Engineer: The target is a thiol:disulfide interchange protein from Gammaproteobacteria, and the site is a patch of helices and loops. The binder is a 73-residue minibinder.

Target: MLKAVKGWLLCFLTIPVVACAQVDAPYKEGEHYVELPDPVATSDTSKVEVVELFWYGCPHCYALEPSVVAWQEKMPSYVKFVQMPAVLNKSWEVHGRAYYAAKSLGVLDATHQALFNEIHAKRNPLYSQQRLAQFYAGYGVTEEAFNKAYNSFPVSAQISRVKKAQREYRATGVPLFIVNGKYKVSGTMKAGANGLFDVVDYLVERERAAN

Starting binder: MVDDRDLTPEQRAARRFLRERGLTDQLAEFEVALRDAVANPDDQDLVVDFIIDQLGLGGEGRRHFDEYKRSVA

Analyst: Every structure and binding effect here is computed, not measured. Binder helix 2 lies along the target loop carrying Pro125 and Tyr127, while helix 3 reaches target Trp55, Trp92 and His60.

Engineer: What does the opening round, p.Val47Ile + p.Gln54Thr, do?

Analyst: Predicted affinity decreases sharply. In helix 3, Val47 originally touches target Tyr127, and Gln54 touches target Trp55 and Pro59. The variant has no reliable placement, so neither mutation can be singled out.

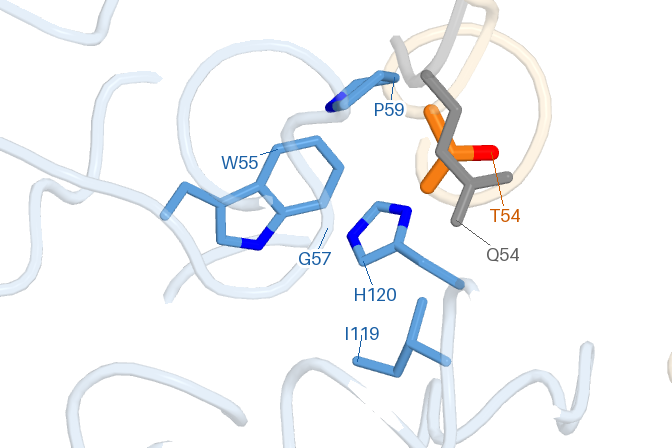
Mutation p.Gln54Thr near target Trp55 and Pro59, with the old side chain gray, the new orange and target residues blue. Only one of the repeated predictions is pictured each time, with dashes for its possible hydrogen bonds; the text counts only contacts that most of the models share.

Engineer: And p.Ala33Glu + p.Asp43Tyr?

Analyst: That is expected to hurt badly. Binder Ala33 sits against target Pro125 and Tyr127, and loop residue Asp43 against target Tyr127 and Ser128. Larger side chains may crowd this surface, but their contacts are uncertain.

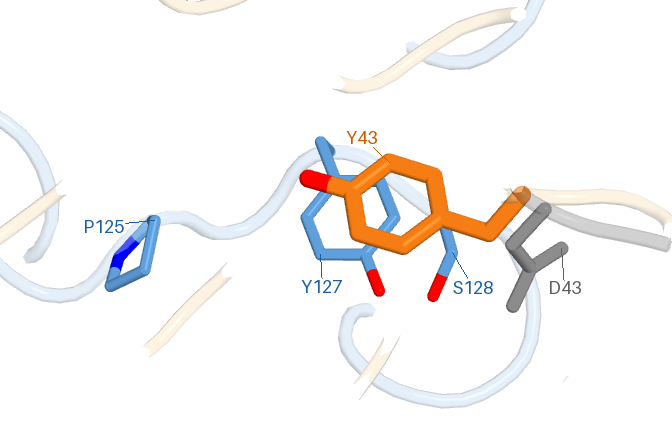
Mutation p.Asp43Tyr, overlaid on the earlier pose, beside target Tyr127 and Ser128.

Engineer: What about p.Gln26Glu + p.Asp36Tyr + p.Phe50Met?

Analyst: Predicted affinity is much lower, with no dependable docking. Binder Gln26 only grazes the target, but Asp36 forms a salt bridge with target Arg131, and Phe50 nestles among target Trp55, His95, Pro125, Leu126 and Tyr127. Disturbing either could matter.

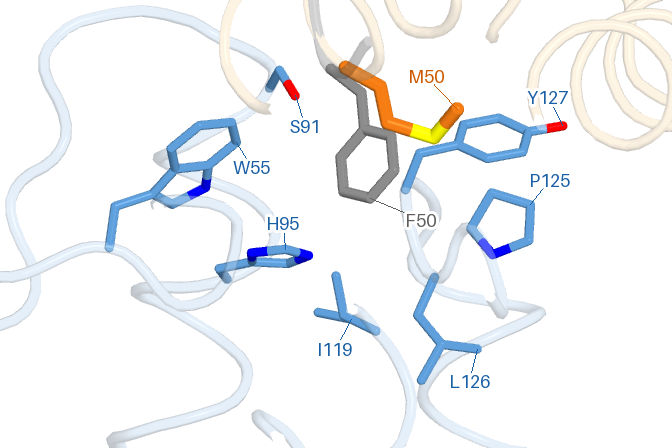
Mutation p.Phe50Met, overlaid on the earlier pose, among target Trp55, His95 and Tyr127.

Engineer: How does p.Leu57Tyr fare?

Analyst: It is predicted to strengthen binding greatly and becomes the current lead. Leu57, in binder helix 3, touches only target His60. Tyrosine also reaches target Gly173, Val174, Pro175, Ser186 and Thr188, and hydrogen-bonds to the Pro175 and Gly187 backbones. Its longer, hydroxyl-tipped side chain plausibly engages surface that leucine cannot.

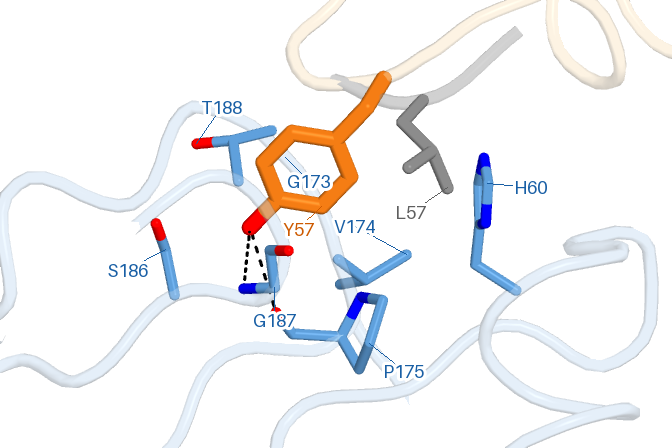
Mutation p.Leu57Tyr with target His60, Val174, Pro175 and Gly187.

Engineer: On that lead, what does p.Asp53Leu do?

Analyst: Predicted affinity decreases steeply. Asp53, in binder helix 3, hydrogen-bonds to target Asn89 and Trp92. Leucine still touches both but cannot make those bonds, which probably explains the loss. A new salt bridge from binder Asp25 to target Arg123 does not compensate.

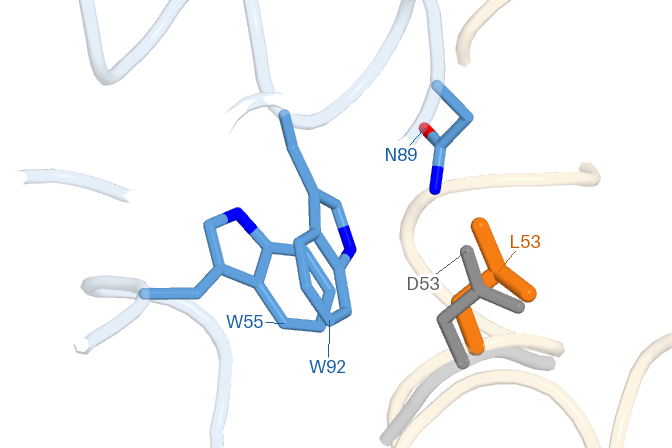
Mutation p.Asp53Leu with target Trp55, Asn89 and Trp92.

Engineer: And p.Asp36Tyr alone?

Analyst: This is expected to be a far weaker binder. Asp36, in helix 2, hydrogen-bonds to target Tyr127 and pairs with target Arg131. Tyrosine removes the charge, which may matter in this design, though the variant's placement is unreliable.

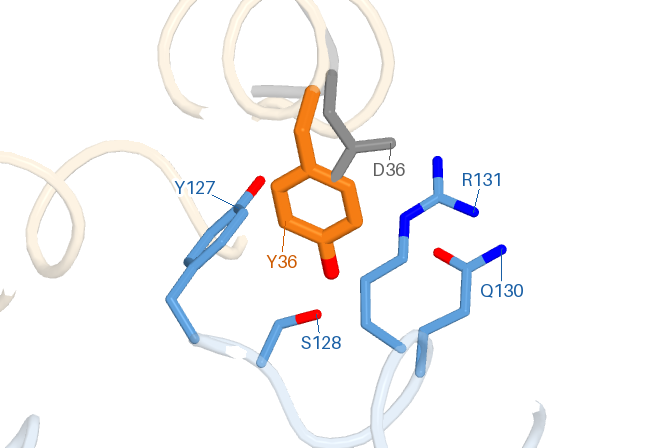
Mutation p.Asp36Tyr, overlaid on the earlier pose, near target Tyr127 and Arg131.

Engineer: What happens with p.Val47His?

Analyst: It is predicted to weaken binding greatly. Histidine touches target Tyr127 as valine does, but binder Glu29, Val32 and Ala33 lose contact with target Pro125. The larger, more polar ring may displace helix 2.

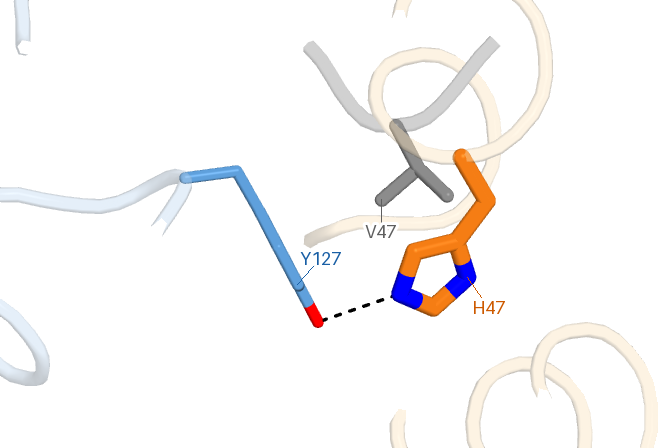
Mutation p.Val47His beside target Tyr127.

Engineer: How about p.Asp53Leu + p.Gln54Thr + p.Tyr57Leu?

Analyst: Predicted affinity is far lower, and no trustworthy complex emerges. The binder gives up the hydrogen-bonding side chains of Asp53 and Tyr57, each already favored over leucine. Threonine's share is unknown.

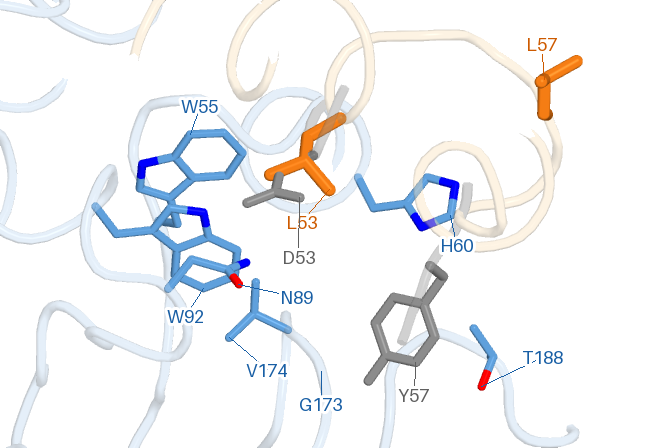
Mutations p.Asp53Leu + p.Tyr57Leu with target His60, Asn89 and Trp92.

Engineer: And p.Asp36Tyr + p.Gln54Met?

Analyst: The pair is expected to hurt severely. It replaces the binder's partners for target Arg131 and Pro59, leaving the new contacts unresolved. Tyr36 alone already does poorly on this lead, so methionine cannot be judged.

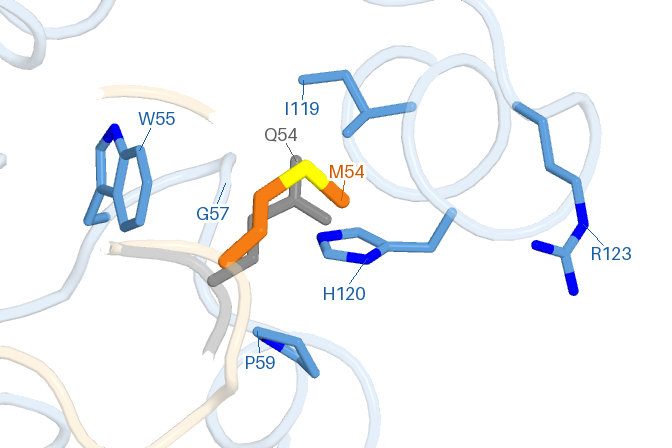
Mutation p.Gln54Met near target Trp55, Gly57 and Pro59.

Engineer: What about p.Asp36Tyr + p.Asn40Asp?

Analyst: Again, predicted affinity decreases sharply. Binder Tyr36 hydrogen-bonds to target Asn124, and Asp40 to target Gln130, which Asn40 only brushes. These gains apparently fail to offset losing Asp36's salt bridge and hydrogen bond, along with binder Leu46's contact with target Val94.

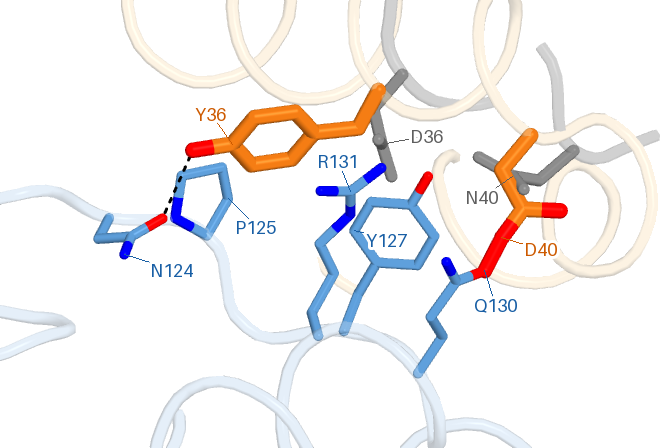
Mutations p.Asp36Tyr + p.Asn40Asp with target Asn124, Gln130 and Arg131.

Engineer: What does p.Asn40Arg + p.Leu46Ile give?

Analyst: A much weaker binder is expected. Binder Arg40 puts positive charge near target Arg131, suggesting repulsion. In helix 3, Ile46 loses leucine's contacts with target Lys90 and Val94, while helix 2 loses its hold on target Pro125. Either mutation could be responsible.

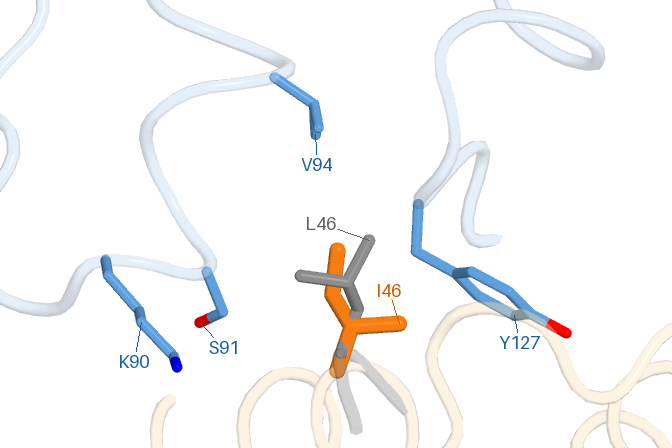
Mutation p.Leu46Ile with target Lys90, Ser91, Val94 and Tyr127.

Engineer: And p.Glu29Tyr + p.Asn40Asp?

Analyst: Predicted affinity increases, and both join the current lead. In helix 2, Tyr29 trades glutamate's salt bridge with target Arg123 for packing along Arg123, Asn124 and Pro125, plus hydrogen bonds to the target backbone at Ile119 and Asn124. Binder Asp40 still only skims target Gln130. The contacts suggest Tyr29 matters more, but this round does not isolate it.

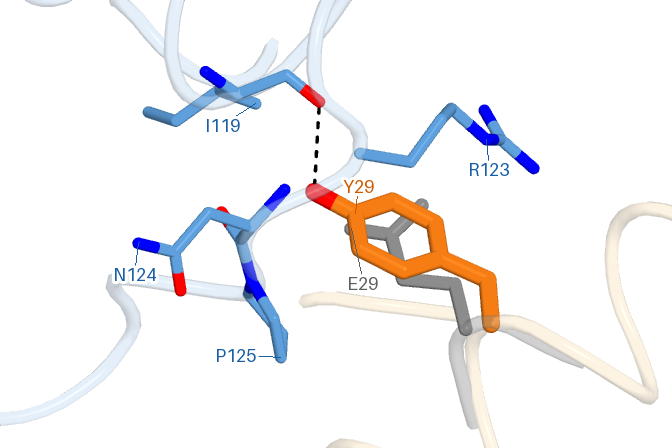
Mutation p.Glu29Tyr with target Ile119, Arg123, Asn124 and Pro125.

Engineer: How does p.Leu46Tyr + p.Gly56Ala + p.Tyr57Phe compare?

Analyst: Predicted affinity is lower. Binder Tyr46 adds a hydrogen bond to target Lys90, and Ala56 makes no lasting contact. In the current lead, Tyr57 hydrogen-bonds to target His60 and touches target Gly187 and Thr188; phenylalanine merely rests against His60. The missing hydroxyl is a plausible cause.

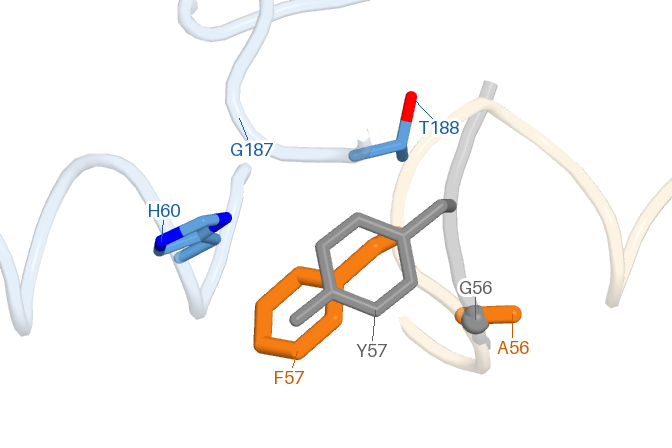
Mutations p.Gly56Ala + p.Tyr57Phe with target His60, Gly187 and Thr188.

Engineer: What about p.Gln26Tyr + p.Ala37Leu + p.Phe50Tyr?

Analyst: They are predicted to weaken binding considerably. Binder Tyr26 hardly reaches the target, Leu37 loses alanine's backbone hydrogen bond to target Tyr127, and Tyr50 loses contact with target Ile119. Binder Tyr29's hydrogen bonds disappear too, so added bulk may disturb the fit.

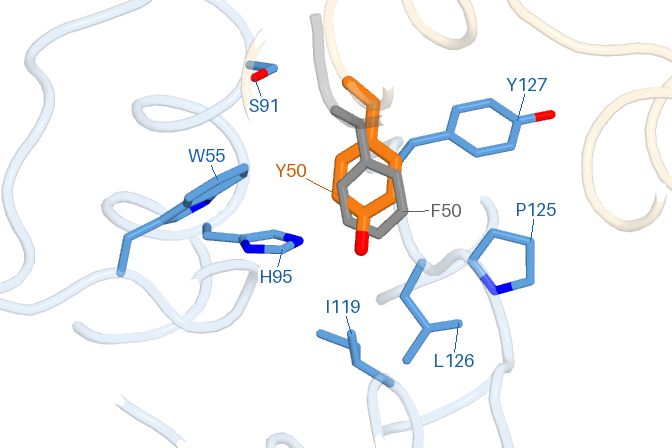
Mutation p.Phe50Tyr among target Trp55, His95, Ile119 and Tyr127.

Engineer: And p.Asp36Tyr + p.Gly58Ser?

Analyst: Predicted affinity is essentially unchanged, so the current lead stays. Binder Tyr36 exchanges the salt bridge for a hydrogen bond to target Asn124 and contact with target Pro125, while binder Tyr29 loses its own bond to Asn124. Ser58, in a binder loop, remains peripheral. Gains and losses seem to cancel.

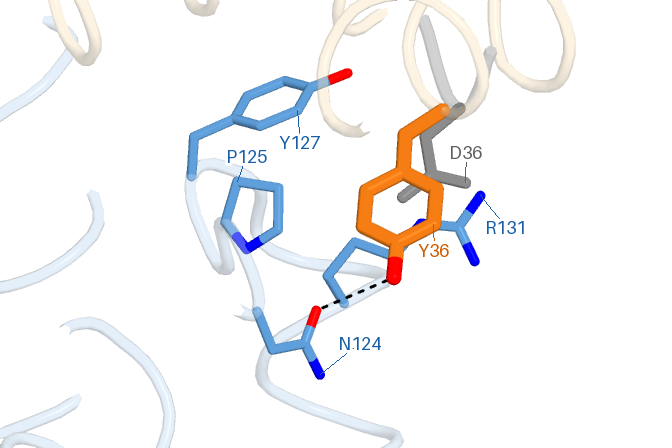
Mutation p.Asp36Tyr with target Asn124, Pro125, Tyr127 and Arg131.

Engineer: What does p.Ala13Arg + p.Asp36Tyr + p.Pro41Gly do?

Analyst: The combination is expected to help and becomes the current lead. Binder Tyr36 again bonds to target Asn124, and now binder Asp40 takes over the salt bridge with target Arg131. Binder positions 13 and 41 make no persistent target contact before or after. Replacing rigid proline with glycine may let neighboring Asp40 reposition, but that is an inference.

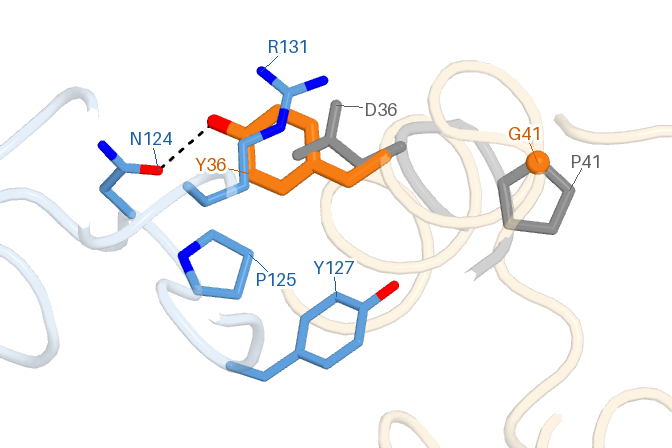
Mutations p.Asp36Tyr + p.Pro41Gly with target Asn124, Pro125 and Arg131.

Engineer: Which design is best overall?

Analyst: That one, with far higher predicted affinity than the start. It carries p.Ala13Arg + p.Glu29Tyr + p.Asp36Tyr + p.Asn40Asp + p.Pro41Gly + p.Leu57Tyr.

Final binder: MVDDRDLTPEQRRARRFLRERGLTDQLAYFEVALRYAVADGDDQDLVVDFIIDQLGYGGEGRRHFDEYKRSVA

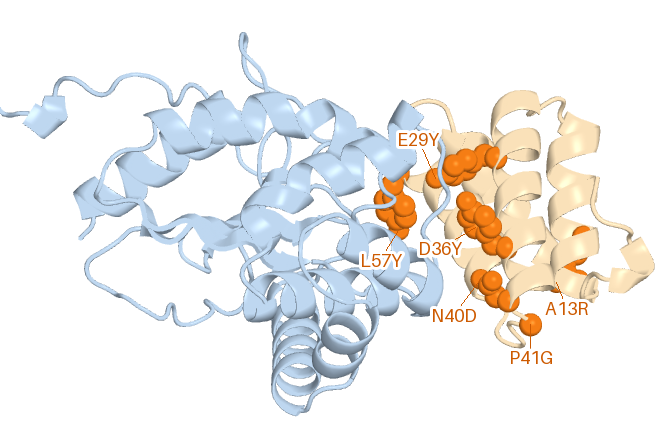
The final complex, with the target pale blue, the binder pale orange and side chains that differ from the start as orange spheres.

Engineer: So what does this target want from a binder?

Analyst: On binder helix 3, the predictions most clearly favor tyrosine at 57 for reach and hydrogen bonding, aspartate at 53 for target Asn89 and Trp92, and compact valine at 47. They also support keeping Leu46, Phe50 and Gln54, though these change only in combinations.

On helix 2, they favor Tyr29 along the target's Pro125 loop, small residues at 33 and 37, and an acid facing target Arg131. Binder Tyr36 depends on context: it is part of a predicted gain only when Asp40 supplies that salt bridge. They disfavor leucine at 53 or 57, histidine at 47 and, less certainly, positive charge at 40.